# Nanobody variants against a rhodanese-related sulfurtransferase

The target is a rhodanese-related sulfurtransferase from Gammaproteobacteria.

Target sequence: MIRELLVTEFDLSRDATIWDVRDAKSYAEGHLKGAVNRPIDGLSAEVLAAVPSGEPVYVLCGGGTKAPRAAALLDGFDAGREVVVLTGGTRKAKAEGLPIETGA

Starting nanobody sequence: QVQLQESGGGLVQPGGSLRLSCAASGGTSNSLFLSWVRQAPGEGREWVSSIWISFDLTFYADSVKGRFTIARDNVKNTLYLLMDSLKSDDTAVYYCAKQGSGMRREGVLHWGQGTQVTVSS

The predicted pose of the binder on its target:
Amino acid sequence: MIRELLVTEFDLSRDATIWDVRDAKSYAEGHLKGAVNRPIDGLSAEVLAAVPSGEPVYVLCGGGTKAPRAAALLDGFDAGREVVVLTGGTRKAKAEGLPIETGA
Amino acid sequence: QVQLQESGGGLVQPGGSLRLSCAASGGTSNSLFLSWVRQAPGEGREWVSSIWISFDLTFYADSVKGRFTIARDNVKNTLYLLMDSLKSDDTAVYYCAKQGSGMRREGVLHWGQGTQVTVSS
Repeated sequence: MIRELLVTEFDLSRDATIWDVRDAKSYAEGHLKGAVNRPIDGLSAEVLAAVPSGEPVYVLCGGGTKAPRAAALLDGFDAGREVVVLTGGTRKAKAEGLPIETGA
Repeated sequence: QVQLQESGGGLVQPGGSLRLSCAASGGTSNSLFLSWVRQAPGEGREWVSSIWISFDLTFYADSVKGRFTIARDNVKNTLYLLMDSLKSDDTAVYYCAKQGSGMRREGVLHWGQGTQVTVSS
């Protein structure tokens, strides 16, 4: 099941699984606080299955199409999993002053 | 109320082409995906192609990739399926659908009435 949520409307105080699906270099240069790097090329059914059952996975990228492509892959691996694309991605988060961290 | 009406089906020779249209009326778009789904005689429904509206991304089943093209005209509020290099295996009733979640999954908010495509020599 796929949903969309504007990144600026996401509650950063919640304990959530947030995957930044960009390459490691882009992630290290700046990423949304709380996001873990899961590059799209490394996504698999096994990686998704490690997320506790019933927990949604939030995905973002820079703001282009990498996150929706990743969401489509995850939906194919587990259609019962809620996957939420954080629209606007890292660029919108930066532009709106959301917390950004650097490093791996 | 949302209504979806398909057209453009018909009888065509193998190797031929058709363009299917789906006119939408009667409501606002609450869907994430616009899709084509087909059903051959005696078979279940098979997903064919989708557009993810917010991203203008297209997705295709492997069985049609390279031969079919999904497109949308926002001014006319119409979804298209351009079918080239048709094969007998493409014979089916083709439905357009609006989906609220999941591209390949049951989550269809609205189905069209269907249009018959028959590929026969």

All structures and binding effects described here are computed, and none is measured.

Round 1. The starting binder, our first reference, receives p.Trp52Leu and p.Gly102Phe. In CDR2, Trp52 rests against target Ile2, Pro68, Ala71 and Val85 and hydrogen-bonds to Glu4; in CDR3, Gly102 grazes target Ile2. The predicted effect on binding is detrimental. Leu52 only brushes target Ile2 and Pro68, and the binder shifts, with Phe102 meeting target Ala72, Leu73, Asp75 and Gly76. These contacts may not repay the loss of tryptophan, though either mutation could be responsible.

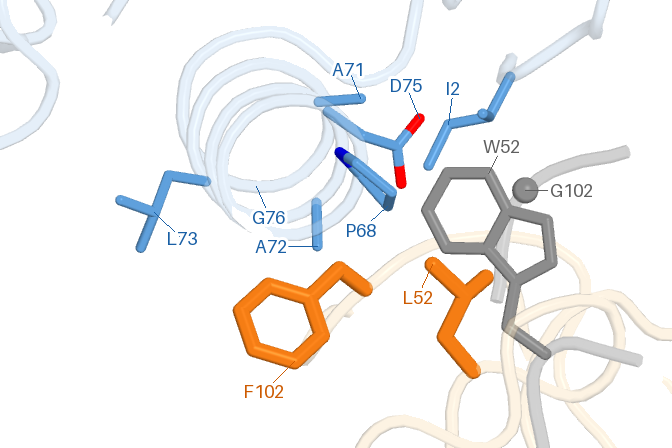
Mutations p.Trp52Leu and p.Gly102Phe, with old side chains gray, new ones orange, and target residues including Ile2, Pro68 and Ala72 blue. These views use one predicted model apiece and draw its polar contacts as dashes; only those that persist from model to model count as bonds in the text.

Round 2. Mutation p.Trp52Arg alone replaces the ring spanning target Ile2, Pro68, Ala71 and Val85. Our model suggests that it severely hinders recognition of the target. No reliable binding arrangement emerges, probably because a flexible, charged side chain suits this nonpolar patch poorly.

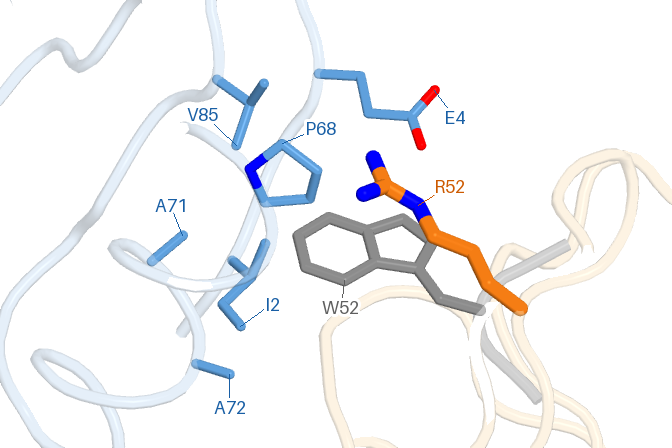
Mutation p.Trp52Arg, overlaid on the reference pose near target Ile2, Glu4, Pro68 and Val85.

Round 3. Mutations p.Phe55Leu and p.Ser101Asp alter a CDR2 ring touching target Pro68 and Val85 and a CDR3 serine touching target Met1. In our computational screen, the pair is predicted to weaken binding greatly. Leu55 loses target Val85, while binder Trp52 and Leu57 lose target Ala71 and Pro68, respectively. Looser packing may outweigh the backbone hydrogen bond that Asp101 gains with target Ile2.

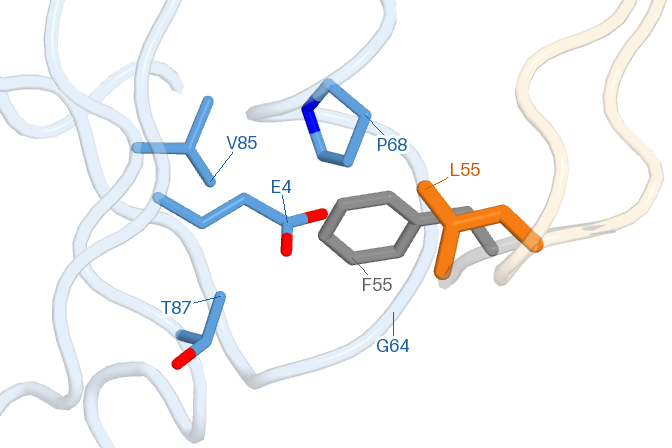
Mutation p.Phe55Leu beside target Pro68 and Val85.

Round 4. Mutations p.Phe55Gln and p.Ser101Leu revisit the same contacts with target Pro68, Val85 and Met1. The modelled interaction is weaker than that of the reference. Gln55 keeps target Pro68 and hydrogen-bonds to Glu4 but loses Val85, while Leu101 touches target Met1 and Arg3. A polar bond seems a poor exchange for aromatic packing, although Leu101 may also contribute.

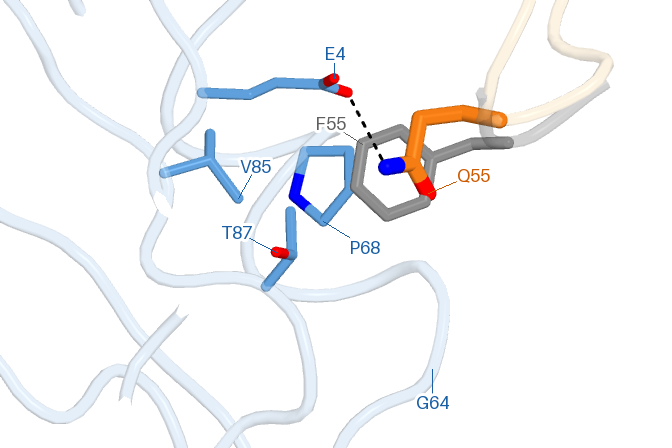
Mutation p.Phe55Gln beside target Glu4, Pro68 and Val85.

Round 5. Mutation p.Leu32Val shortens a CDR1 residue lying against target Glu4, while p.Trp52Arg replaces the ring covering the nonpolar patch. Introducing both sharply lowers predicted affinity. Again the binder cannot be placed with confidence. Arg52 does this alone, so we learn little about Val32.

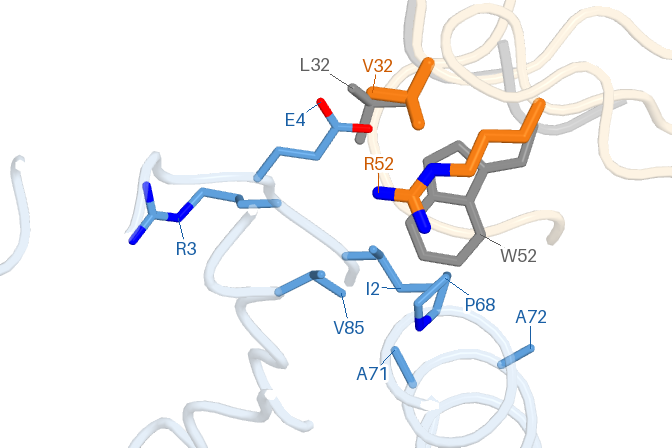
Mutations p.Leu32Val and p.Trp52Arg, overlaid on the reference pose near target Ile2, Glu4 and Pro68.

Round 6. CDR3 receives p.Arg104Phe and p.Gly107Ser. Arg104 skims target Ala72 and Gly76, and Gly107 has no lasting contact. The computed effect on binding is favorable, and this variant becomes the reference. Phe104 merely grazes target Asp75 and Ser107 has no consistent partner, so the contacts do not explain the gain.

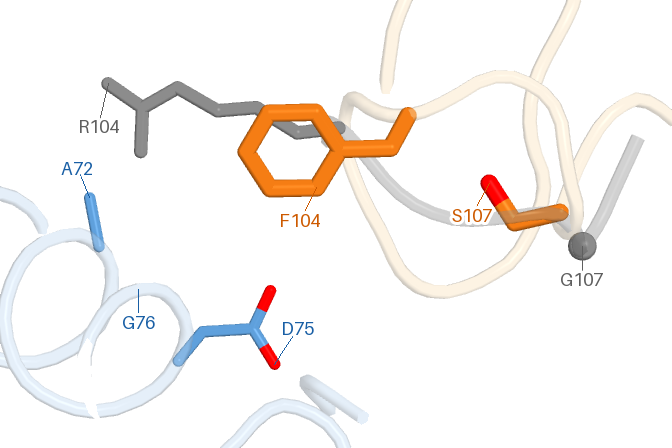
Mutations p.Arg104Phe and p.Gly107Ser with target Ala72, Asp75 and Gly76.

Round 7. Next come p.Ser101Thr and p.Gly102Glu. In this reference, Ser101 touches target Met1 and shares a backbone hydrogen bond with Ile2, while Gly102 brushes target Asp75. Our model suggests that the pair hinders recognition. Thr101 keeps the bond but loses its packing against target Met1, which Glu102 only grazes. Either that loss or an added negative charge near target Asp75 could be the cause.

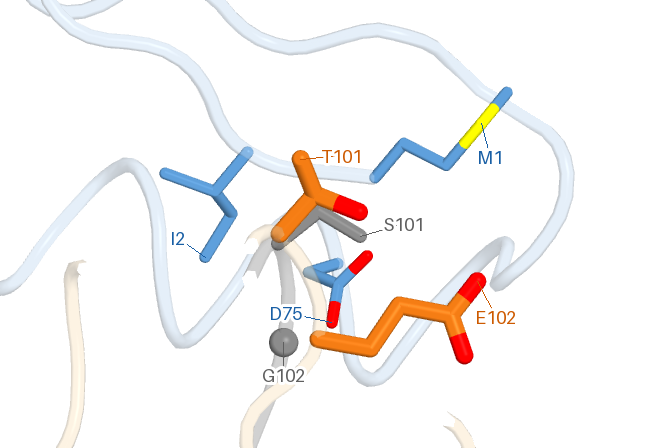
Mutations p.Ser101Thr and p.Gly102Glu with target Met1, Ile2 and Asp75.

Round 8. Mutation p.Phe104Arg restores arginine where phenylalanine lightly touches target Asp75. It is predicted to strengthen binding and is carried forward. Arg104 now hydrogen-bonds to the backbone of target Asp75 and leans on Ala79, plausibly helped by its length and polar tip. This reference differs from the start only by p.Gly107Ser, which therefore helps in the model, perhaps by influencing the loop's shape.

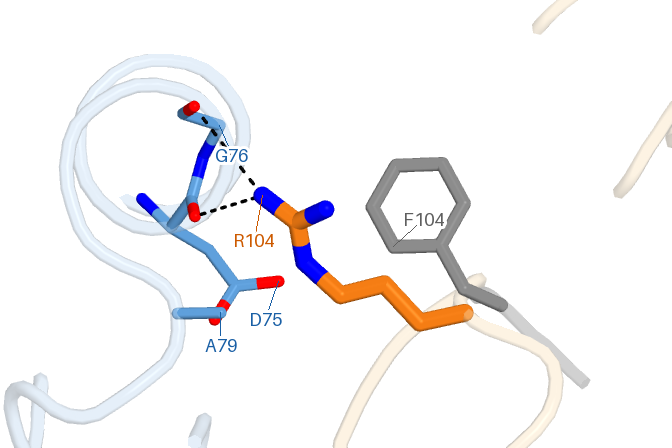
Mutation p.Phe104Arg beside target Asp75, Gly76 and Ala79.

Round 9. Mutation p.Phe55Val replaces the ring that meets target Pro68 and Val85. Carrying it, the binder is expected to interact more weakly than the reference. Val55 retains only target Pro68, apparently being too short to bridge both residues.

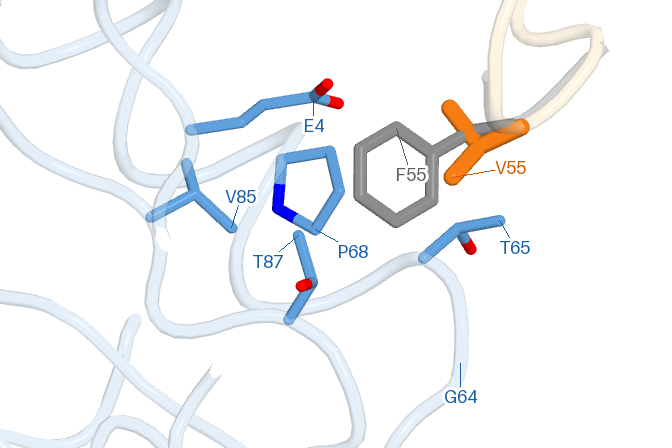
Mutation p.Phe55Val beside target Pro68 and Val85.

Round 10. Mutation p.Ser101Leu enlarges the residue that touches target Met1 and bonds to the Ile2 backbone. Introducing it lowers predicted affinity. Leu101 preserves both interactions, so the contacts leave the decline unexplained.

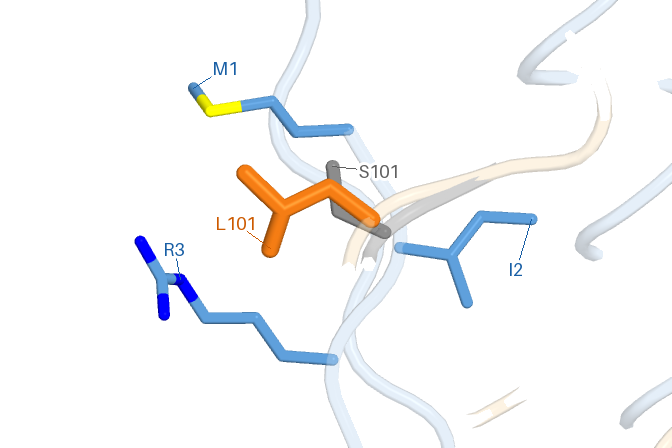
Mutation p.Ser101Leu beside target Met1, Ile2 and Arg3.

Round 11. Mutations p.Ser54Asn and p.Arg104Val come together. Ser54 in CDR2 hydrogen-bonds to target Glu4, and Arg104 engages target Asp75 and Ala79. The modelled effect on binding is detrimental. Asn54 keeps its bond and adds packing against target Glu4, whereas Val104 has no stable contact. Losing arginine's reach is the likelier cause, though neither mutation is tested alone.

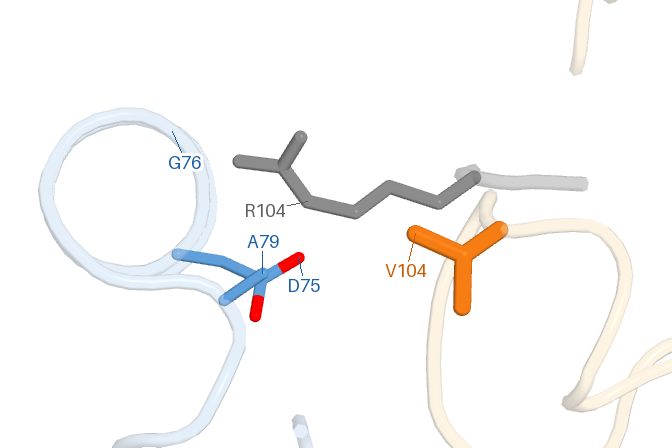
Mutation p.Arg104Val with target Asp75, Gly76 and Ala79.

Round 12. Mutation p.Ser101Ile puts a branched side chain where serine meets target Met1 and Ile2. Our model suggests that it hinders recognition. Ile101 holds both contacts, but binder Arg104 loses its bond to the backbone of target Asp75. Taken with the leucine result, this hints that CDR3 accommodates extra bulk here poorly.

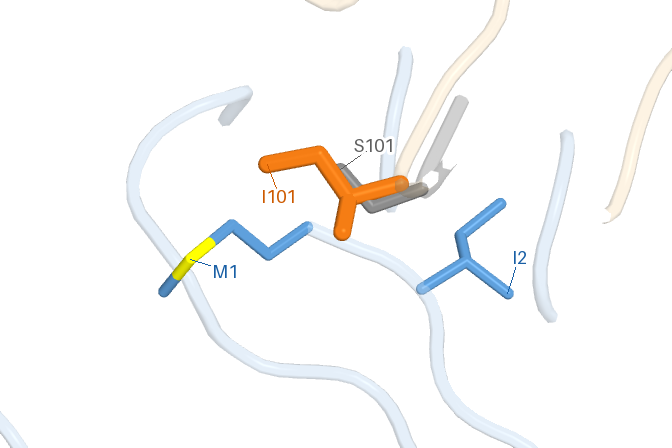
Mutation p.Ser101Ile beside target Met1 and Ile2.

Round 13. Mutation p.Phe33Leu changes a CDR1 ring that rests on target Ile2 in the reference. It is predicted to weaken binding greatly. Leu33 makes no persistent contact, although binder Phe55 gains one with target Thr87. So large an effect suggests that the ring may also support the neighboring binding loops.

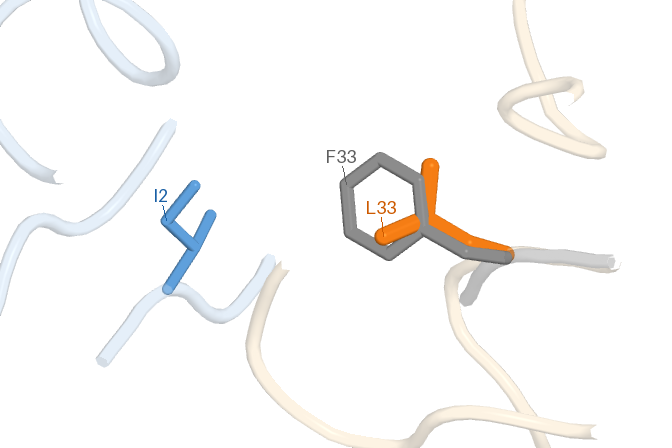
Mutation p.Phe33Leu with target Ile2.

Round 14. Mutation p.Phe55Gly removes the side chain lying across target Pro68 and Val85. The computed interaction is far weaker than that of the reference. No dependable pose is found, plausibly because glycine both removes the packing and loosens CDR2.

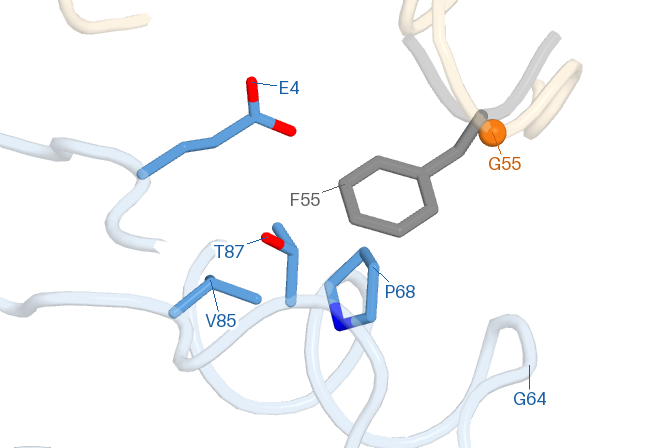
Mutation p.Phe55Gly with target Pro68 and Val85.

Round 15. Mutations p.Ser29Asp and p.Gly102Ser change a CDR1 serine without a regular target partner and the glycine brushing target Asp75. Introducing them raises predicted affinity, and both join the reference. Asp29 remains unengaged and Ser102 still only brushes target Asp75, but binder Arg104 moves its hydrogen bond from the backbone of target Asp75 to that of Ala79. A small CDR3 adjustment may explain the gain, though neither mutation can take sole credit.

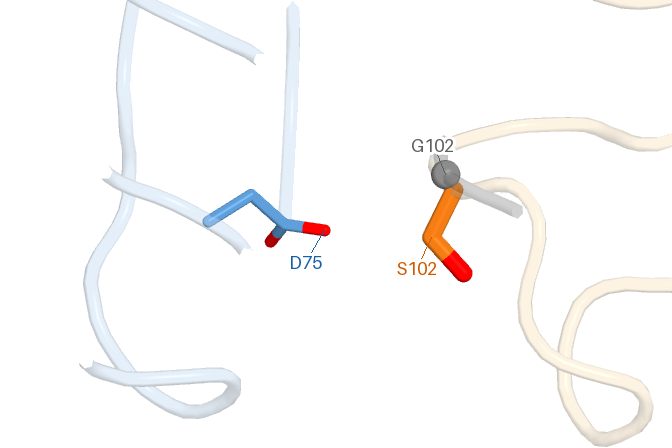
Mutation p.Gly102Ser beside target Asp75.

Round 16. The binder receives p.Phe55Tyr and p.Arg104Glu. Phe55 covers target Pro68 and Val85, while Arg104 forms a salt bridge with target Asp75 and holds Ala79. The predicted effect on binding is strongly detrimental. Tyr55 keeps both contacts, but Glu104 only skims target Ala79. Replacing a salt bridge with like charges is the probable cause, although a cost from the tyrosine hydroxyl cannot be excluded.

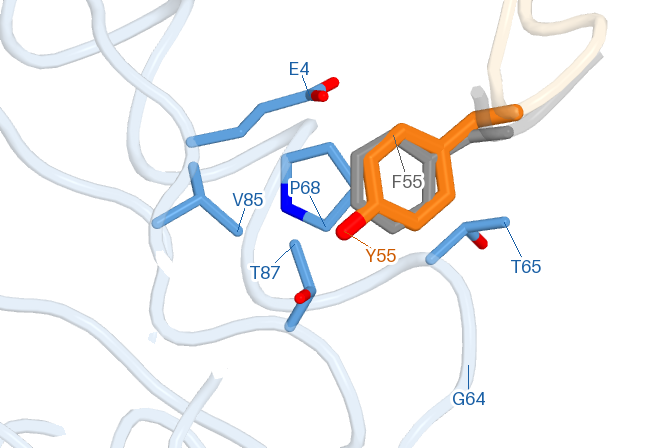
Mutation p.Phe55Tyr beside target Pro68 and Val85.

Round 17. Mutations p.Trp52Tyr and p.Leu57Asp replace the ring on the nonpolar patch and a CDR2 leucine lying along target helix residues Thr65, Pro68 and Arg69. Our model suggests that they severely hinder recognition. Tyr52 keeps target Glu4 and Pro68 but loses Ile2, Ala71 and Val85. Asp57 forms a salt bridge with target Arg69 but loses Pro68. The new charge pair apparently cannot offset so much lost packing.

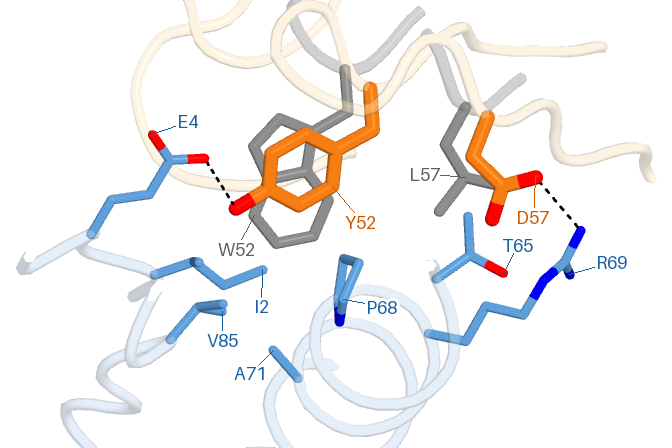
Mutations p.Trp52Tyr and p.Leu57Asp with target Glu4, Pro68, Arg69 and Val85.

The best design overall comes from round 15 and carries p.Ser29Asp, p.Gly102Ser and p.Gly107Ser. It is predicted to bind far better than the start, with a confidently modelled interface.

Final sequence: QVQLQESGGGLVQPGGSLRLSCAASGGTDNSLFLSWVRQAPGEGREWVSSIWISFDLTFYADSVKGRFTIARDNVKNTLYLLMDSLKSDDTAVYYCAKQGSSMRRESVLHWGQGTQVTVSS

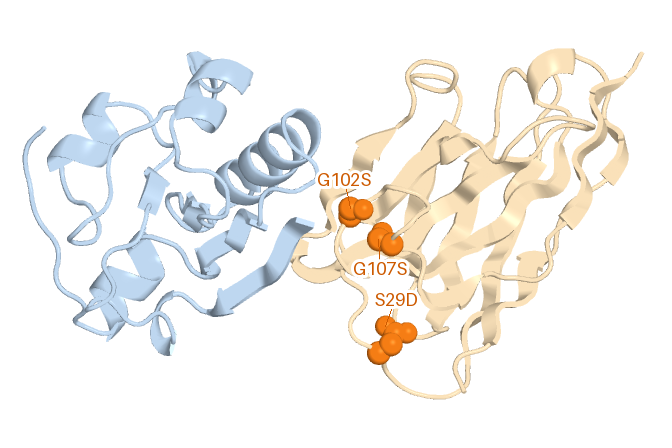
The final complex, with the target pale blue, the binder pale orange and side chains that differ from the start as orange spheres.

The predictions favor a binder that covers the target's nonpolar patch around Ile2, Pro68, Ala71 and Val85 with the large aromatic rings of Trp52 and Phe55. Nearby, hydrophobic Leu57 and Phe59 lie along the target helix, Trp52 and Ser54 hydrogen-bond to target Glu4, and Leu32 meets target Ile2 and Glu4. Binder position 33 strongly prefers phenylalanine to leucine.

In CDR3, the predictions favor a small Ser101 beside target Met1 and Ile2, and a long, positive Arg104 reaching target Asp75 and Ala79. Binder Ser107 and the pair Asp29 and Ser102 are favored despite little direct contact. The changes to avoid, on this computed evidence, are smaller or charged replacements for the rings at 52 and 55, bulky side chains at 101 and, judging from a paired mutation, negative charge at 104.